# Binder notebook: a 72-residue minibinder against chorismate mutase

Target: chorismate mutase from *Brevundimonas* (possibly one domain of it): MRERKLATLRTELDALDRQMVKALARRQRVVEAIARLKGDPDKVRDPTRIEAVLANVLRAADLAGLSPAIAEPVWRLLVDRCADHEAAWLQARAEPPRDSCCGCQEDSAVR

Starting binder, the first template: SKKLTKKELLKLAEKVFDAQMDKIEKMVEEAEENGASDDDLNDIADLVDNAFTAYMFYLIYILLNVDDDDDG

Modelled complex:
Amino acid sequence: MRERKLATLRTELDALDRQMVKALARRQRVVEAIARLKGDPDKVRDPTRIEAVLANVLRAADLAGLSPAIAEPVWRLLVDRCADHEAAWLQARAEPPRDSCCGCQEDSAVR
Amino acid sequence: SKKLTKKELLKLAEKVFDAQMDKIEKMVEEAEENGASDDDLNDIADLVDNAFTAYMFYLIYILLNVDDDDDG
Repeated sequence: MRERKLATLRTELDALDRQMVKALARRQRVVEAIARLKGDPDKVRDPTRIEAVLANVLRAADLAGLSPAIAEPVWRLLVDRCADHEAAWLQARAEPPRDSCCGCQEDSAVR
Repeated sequence: SKKLTKKELLKLAEKVFDAQMDKIEKMVEEAEENGASDDDLNDIADLVDNAFTAYMFYLIYILLNVDDDDDG
């Protein structure tokens, strides 16, 4: 086994992991804002959209050489967990704490 | 021939994703200020999903199909 090649590959994988985490965090914040604008936790999850996303992911995975046995459960879990996170966040904020703005402060949290 | 390295291609993919997300985030800001229908919000969600999926797919494609040796 060639240790120099492995060390280079390890460095590339570490950088890729960081890129993916940053992208996921950015996606999460946008999805949170969309859910907040819908305002109804029951509207956060749309099964028809979830299946359309998964179909596109599986096509993309096949073209890239990623196994569908990896791609489908990973993206399904991602979408489900993000939807659950947003629904939970909306439920926690459905109670306006005061008579001022309905939880939107003068500071925009999304930027 | 002289081409971008794998690292440079991964960085370019990130730059494209960031530009797409910059535009999407402005659409969300406008929706927050002016209101938006559920259809408009679903359109923004589609843009996010498309941008994210394309970025993940491009990262995988570069990793699997671009030589890690650059003609340097």

Every structure here is computed, and so is every change in binding: a model scores the predicted interfaces, and nothing is measured.

## 1. p.Leu10Thr, p.Val28Met, p.Glu32Met, p.Phe57Leu

Trial 1 combines four mutations: p.Leu10Thr, p.Val28Met and p.Glu32Met in binder helix 1, and p.Phe57Leu in helix 2. The set is evaluated for its effect on binding to the target, and the predicted call is neutral. The template stays.

In the template, Leu10 makes a backbone hydrogen bond to target Gln19; Thr10 loses it. Met28 now rests against target Ala33, Ile34 and Leu37, where Val28 only grazed them, and Met32 keeps the contact with Leu37. Leu57 still covers target Ala60, but exchanges Leu63 and Ala64 for Ala61 and Trp75. Perhaps the added greasy contact in helix 1 offsets the lost hydrogen bond; the bundle cannot separate the effects.

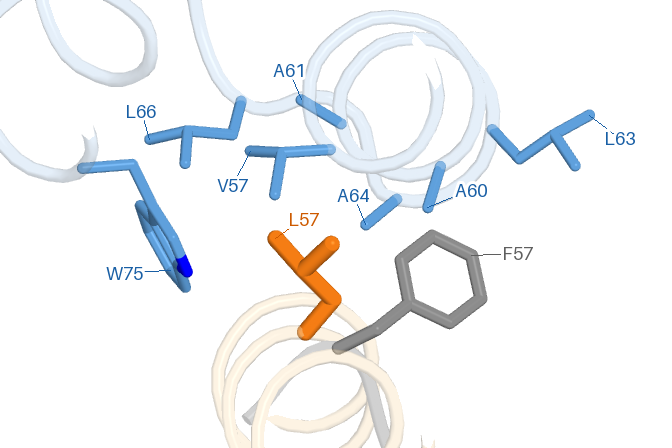
Close-up of p.Phe57Leu, with the old side chain gray, the new one orange and target residues blue, among them Ala60, Ala61, Ala64 and Trp75. Dashes in these pictures mark polar contacts in a single prediction; a bond that most other predictions lack is treated as absent in the text.

## 2. p.Glu14Lys, p.Glu32Tyr, p.Leu64Ile, p.Asp69Asn

Trial 2 joins p.Glu14Lys and p.Glu32Tyr in helix 1 with p.Leu64Ile late in helix 2 and p.Asp69Asn in the C-terminal tail. The interface with the target after these mutations is predicted to be about as stable as before, so the template stays.

Glu14 forms a salt bridge with target Lys22, and Asp69 one with target Lys5; both disappear. Tyr32 adds contacts with target Ala33 and Arg36, keeps Leu37, and hydrogen-bonds to the backbone of Ala33. Residue 64 lies at the edge of the interface with either side chain. The new tyrosine contacts may compensate for the two lost charge pairs, though no single mutation is isolated.

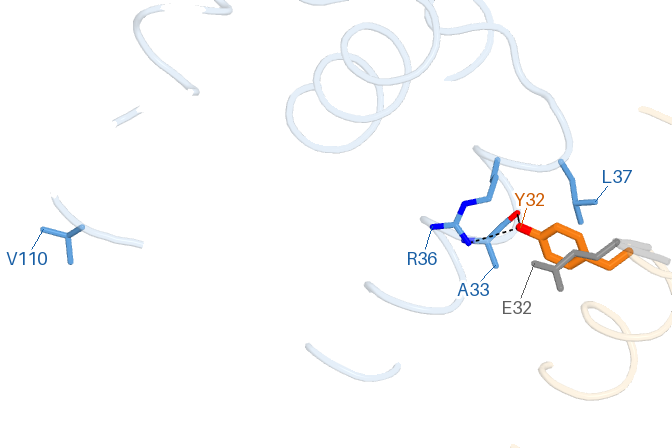
Close-up of p.Glu32Tyr beside target residues Ala33, Arg36, Leu37 and Val110.

## 3. p.Val48Leu

Trial 3 makes one mutation in helix 2, p.Val48Leu. Predicted binding of the target remains comparable, and the template stays.

Val48 sits against target Arg27 and Val30, and Leu48 touches the same two residues. Nearby, binder Ile44 loses its contact with target Ile34. One greasy side chain replaces another here, which probably explains why so little changes.

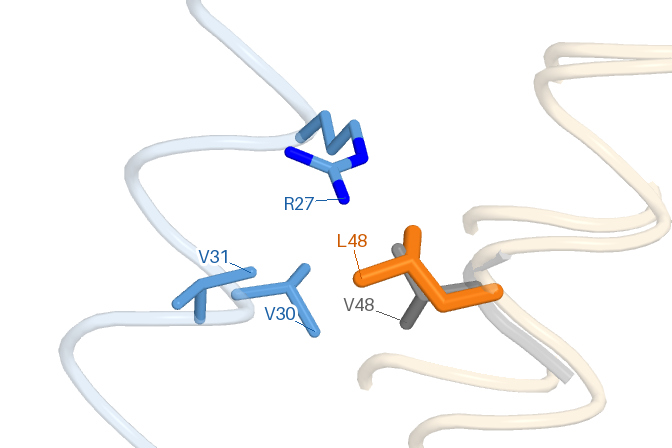
Close-up of p.Val48Leu beside target residues Arg27, Val30 and Val31.

## 4. p.Leu41Asp

Trial 4 makes one mutation near the start of helix 2, p.Leu41Asp. Scored against the target, the variant shows a predicted loss in affinity. The template stays.

Leu41 lies on target Leu37 and Lys38, and Asp41 still touches both. Binder Asn42 loses its hydrogen bond to Lys38, and Val48 its contact with Val30, while Phe17, Val28 and Ala31 each gain a contact. The likely reason is polarity: a charged side chain is a poor partner for Leu37, and the nearby lysine does not appear to make up for it.

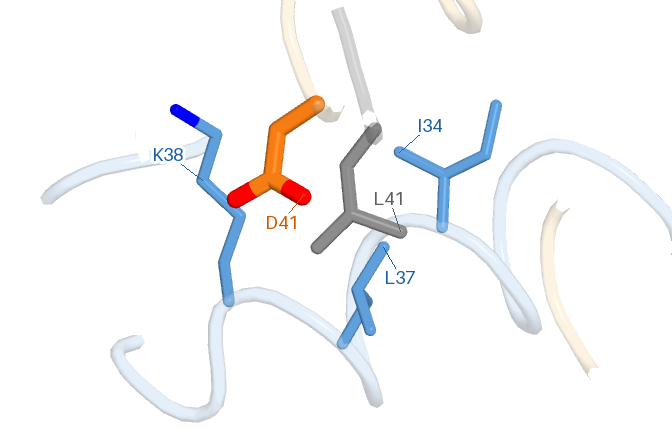
Close-up of p.Leu41Asp beside target residues Ile34, Leu37 and Lys38.

## 5. p.Met21Trp, p.Asp46Asn, p.Asp49Met, p.Phe57Pro

Trial 5 combines p.Met21Trp in helix 1 with p.Asp46Asn, p.Asp49Met and p.Phe57Pro in helix 2. Put simply, the set is predicted to make this binder stick to the target much less tightly, a large drop. The template stays.

Trp21 keeps target Arg26 and Val30 and adds Arg27. Elsewhere much is lost. Asp46 gives up its salt bridge with target Arg49, and Asp49 its salt bridges with Arg27 and Arg49, though Met49 still touches Val53. Phe57 covers Ala60, Leu63 and Ala64, whereas Pro57 only grazes Ala64. Lost charge pairing and a proline, which disfavors helix, are both plausible causes; their shares are unknown.

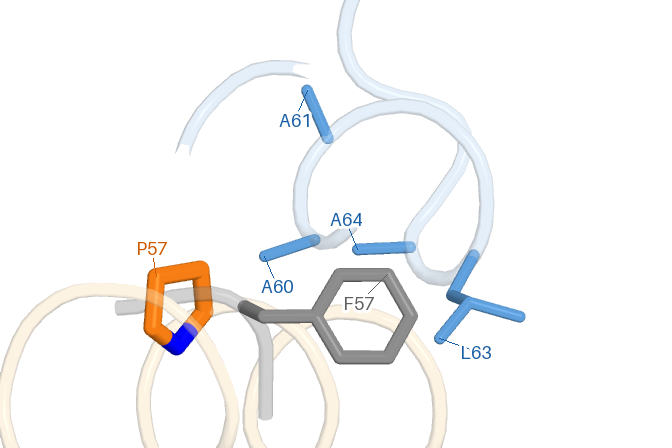
Close-up of p.Phe57Pro beside target residues Ala60, Ala61, Leu63 and Ala64.

## 6. p.Ala45Val, p.Val48Gln, p.Asp49Trp, p.Phe52Glu

Trial 6 places four mutations in helix 2: p.Ala45Val, p.Val48Gln, p.Asp49Trp and p.Phe52Glu. The set is evaluated for its effect on binding to the target, and the predicted call is unfavorable. The template stays.

Several contacts are gained. Val45 reaches target Ile34, Gln48 hydrogen-bonds to Arg27 but leaves Val30, and Trp49 spreads over Arg27, Val53, Trp75, Leu78 and Val79. Trp49, however, has none of Asp49's salt bridges with Arg27 and Arg49. Glu52 keeps Ala23, Leu24 and Arg27 and hydrogen-bonds to the backbone of Leu24, but loses Leu78. A charge in Phe52's greasy setting and the missing aspartate may both hurt; the trial does not say which matters more.

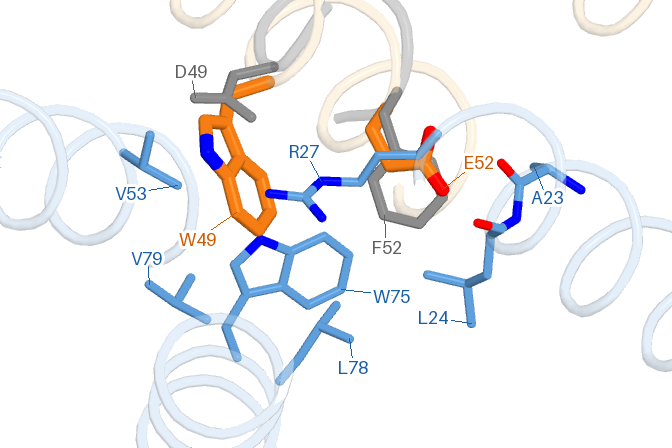
Close-up of p.Phe52Glu and p.Asp49Trp beside target residues Ala23, Leu24, Arg27, Val53, Trp75, Leu78 and Val79.

## 7. p.Leu10Arg

Trial 7 makes one mutation in helix 1, p.Leu10Arg. The interface with the target after it is predicted to be more stable, and the variant becomes the template.

Leu10 contributes only its backbone hydrogen bond to target Gln19. Arg10 keeps that bond, adds a side-chain hydrogen bond to Gln19 and lies against it, and forms a salt bridge with target Glu12. Binder Lys6 loses its own salt bridge with Glu12, and Val48 its contact with Val30. The gain plausibly comes from placing a positive, polar side chain beside an acid and a glutamine.

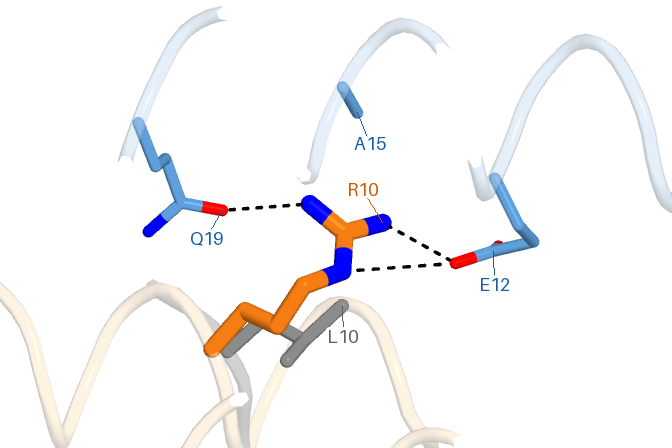
Close-up of p.Leu10Arg beside target residues Glu12, Ala15 and Gln19.

## 8. p.Leu59Glu

Trial 8 makes one mutation in helix 2, p.Leu59Glu. Predicted binding of the target deteriorates, and the template, now carrying Arg10, stays.

Leu59 covers target Leu16 and Gln19; Glu59 holds on to Leu16 alone. Binder Arg10 also loses its salt bridge with Glu12 and both hydrogen bonds to Gln19. A charged side chain probably suits Leu16 badly, and the disturbance extends to the contacts of Arg10.

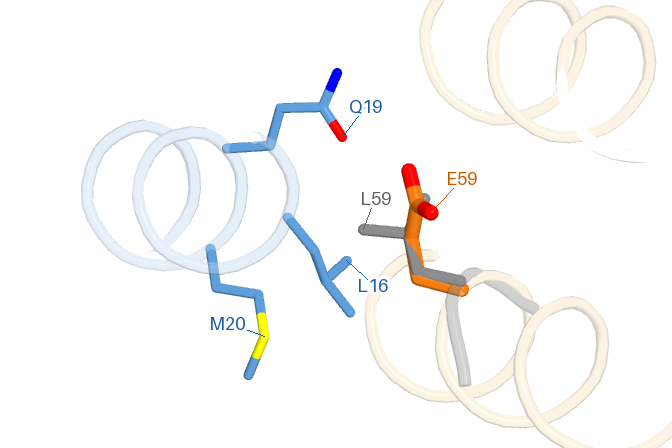
Close-up of p.Leu59Glu beside target residues Leu16, Gln19 and Met20.

## 9. p.Phe57Met

Trial 9 makes one mutation in helix 2, p.Phe57Met. Scored against the target, the variant shows a predicted gain in affinity and becomes the template.

In the current template, Phe57 touches target Val57, Ala60, Ala61, Ala64, Leu66 and Trp75. Met57 keeps Ala60, Ala61, Leu66 and Trp75 but loses the other two. Fewer contacts do not explain a gain. One possibility is that methionine, greasy but more flexible than phenylalanine, settles better on this alanine-rich surface.

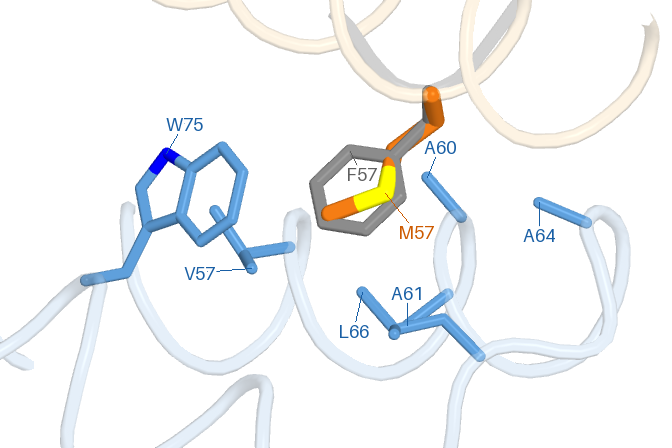
Close-up of p.Phe57Met beside target residues Val57, Ala60, Ala61, Ala64, Leu66 and Trp75.

## 10. p.Glu32Asp

Trial 10 makes one mutation near the end of helix 1, p.Glu32Asp. Put simply, it is predicted to make this binder stick to the target just as before, and the template stays.

Glu32 now forms a salt bridge with target Arg36 and touches Leu37. The shorter Asp32 keeps Leu37 but loses the salt bridge, while binder Val28 gains Ile34. That charge pair therefore seems to contribute little.

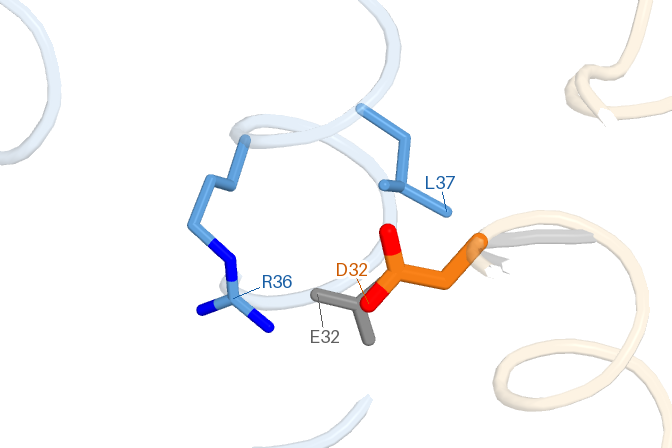
Close-up of p.Glu32Asp beside target residues Arg36 and Leu37.

## 11. p.Asp68Ser

Trial 11 makes one mutation in the C-terminal tail, p.Asp68Ser. It is evaluated for its effect on binding to the target, and the predicted call is neutral. The template stays.

Asp68 lies near target Glu12, negative beside negative. Ser68 removes that clash of charge but finds no lasting partner on the target, which may be why nothing is gained.

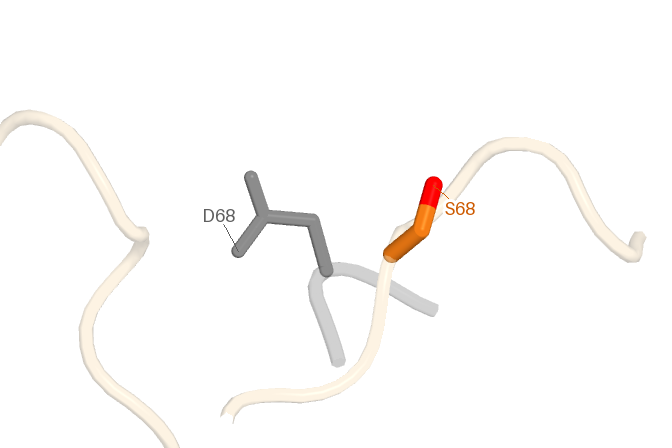
Close-up of p.Asp68Ser, with the old binder laid onto the new pose and no target residue close enough to be drawn.

## 12. p.Asp18Glu, p.Glu32Asp, p.Leu63Gln, p.Asp68Ser

Trial 12 combines p.Asp18Glu and p.Glu32Asp in helix 1 with p.Leu63Gln in helix 2 and p.Asp68Ser in the tail. The interface with the target after these mutations is predicted to be more stable, and the variant becomes the template.

Glu18 keeps Asp18's salt bridge with target Arg26, lies against it, and adds a backbone hydrogen bond. Gln63 stays on target Leu13, reaches Leu16 and hydrogen-bonds to Glu12. Ser68 now hydrogen-bonds to Glu12 as well. Asp32 again loses Arg36. Since p.Glu32Asp and p.Asp68Ser are each neutral alone, the gain probably involves p.Asp18Glu, p.Leu63Gln or the combination; neutral polar groups near Glu12 are a plausible part of it.

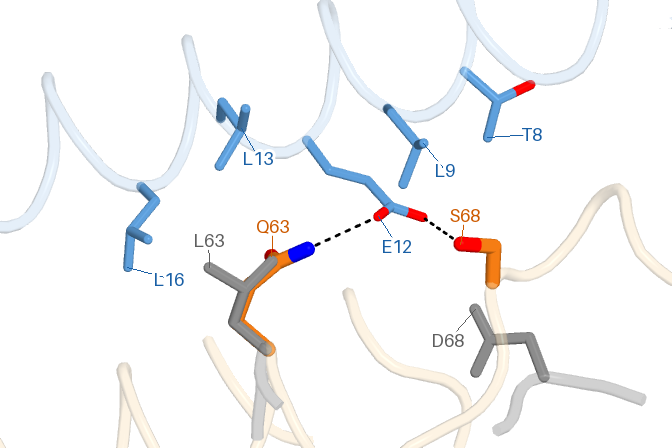
Close-up of p.Leu63Gln and p.Asp68Ser beside target residues Thr8, Leu9, Glu12, Leu13 and Leu16.

## 13. p.Asn65Asp

Trial 13 makes one mutation at the end of helix 2, p.Asn65Asp. Predicted binding of the target deteriorates, and the template stays.

Asn65 only grazes target Ala64, and Asp65 has no lasting contact. Binder Ser68 also loses its hydrogen bond to Glu12. These small changes explain the loss only partly; another negative charge in an already acidic tail may contribute.

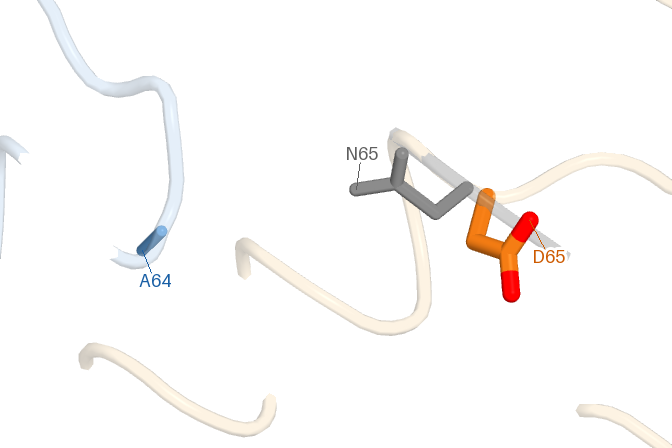
Close-up of p.Asn65Asp beside target residue Ala64.

## 14. p.Asn65His

Trial 14 makes one mutation at the same position, p.Asn65His. Scored against the target, the variant shows no predicted change in affinity, and the template stays.

His65 gains a hydrogen bond to the backbone of target Ala64, which Asn65 lacks in this template. At this edge of the interface, one more polar contact seems to add little.

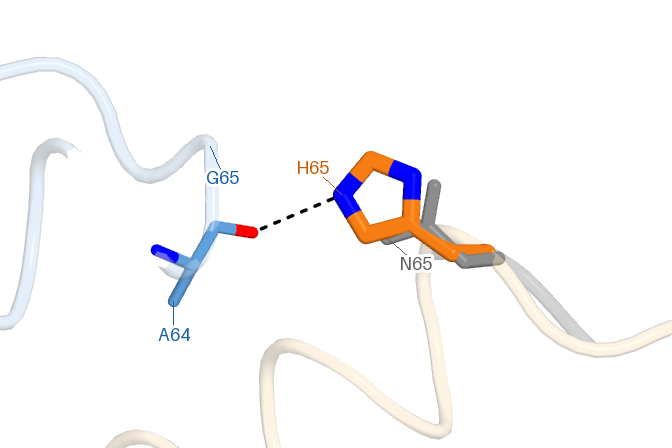
Close-up of p.Asn65His beside target residues Ala64 and Gly65.

## 15. p.Tyr55Phe

Trial 15 makes one mutation in helix 2, p.Tyr55Phe. Put simply, it is predicted to make this binder stick to the target just as before, and the template stays.

Tyr55 hydrogen-bonds to target Gln19 and lies on Ala23. Phe55 lacks the hydroxyl and so the hydrogen bond, but keeps Ala23. The aromatic contact probably matters more here than the polar one.

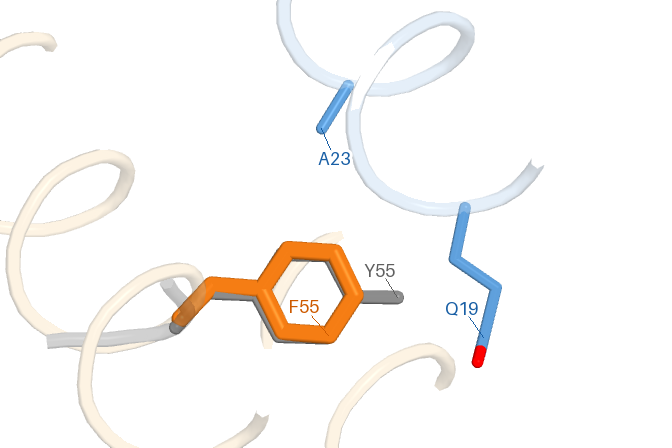
Close-up of p.Tyr55Phe beside target residues Gln19 and Ala23.

## 16. p.Phe17Trp

Trial 16 makes one mutation in helix 1, p.Phe17Trp. It is evaluated for its effect on binding to the target, and the predicted call is neutral. The template stays.

Phe17 covers target Ala23, and so does Trp17; binder Val28 loses Ala33. Exchanging one large aromatic ring for another leaves the local chemistry much the same, which fits the result.

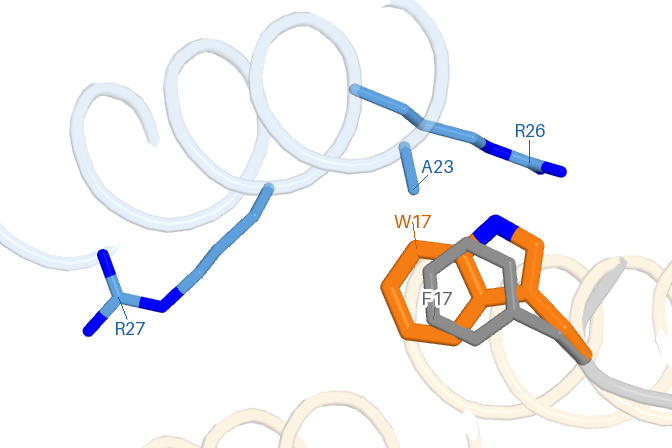
Close-up of p.Phe17Trp beside target residues Ala23, Arg26 and Arg27.

## Final design

The best design is the template from trial 12. It carries p.Leu10Arg, p.Asp18Glu, p.Glu32Asp, p.Phe57Met, p.Leu63Gln and p.Asp68Ser, and its predicted binding is far better than that of the start.

Final binder: SKKLTKKELRKLAEKVFEAQMDKIEKMVEEADENGASDDDLNDIADLVDNAFTAYMMYLIYIQLNVDSDDDG

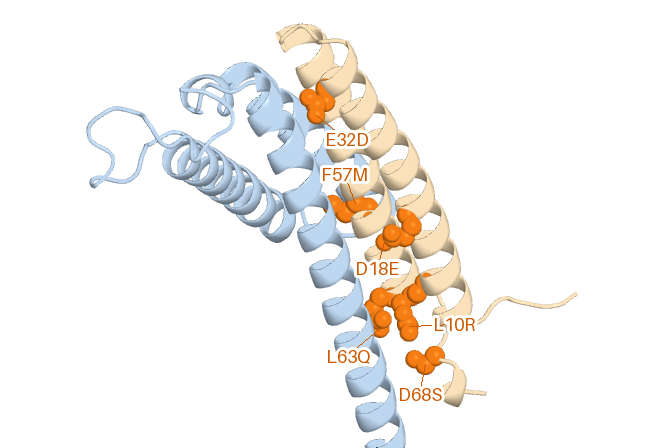
The whole final complex, with the target pale blue, the binder pale orange and the side chains that differ from the start shown as orange spheres.

## What this target wants from a binder

The predictions favor greasy side chains along helix 2. Leu41 faces target Leu37, and Leu59 faces Leu16; an acid at either position costs predicted binding. At 57, methionine over target Ala60, Ala61 and Trp75 does better than phenylalanine, while proline appears only in a bundle that fares far worse. Phe52, among Ala23, Leu24 and Leu78, looks worth keeping, though glutamate there was tried only in company. Positions 48, 17 and 55 accept close relatives: leucine for valine, and one aromatic for another.

Charge should oppose charge. Target Arg26, Arg27 and Arg49 face binder acids at 18, 22, 25, 46 and 49. Losing the acid at 49 accompanies both failed bundles that changed it, though neither isolates it. Near target Glu12 and Gln19, arginine at 10 is the clearest single polar gain, and neutral glutamine at 63 and serine at 68 fit the same acidic spot, with their separate value unresolved. Position 32 is tolerant.

The predictions advise against acids on the greasy stripe or at position 65, and against counting contacts as if all were equal: several hydrogen bonds and salt bridges come or go here with no predicted effect.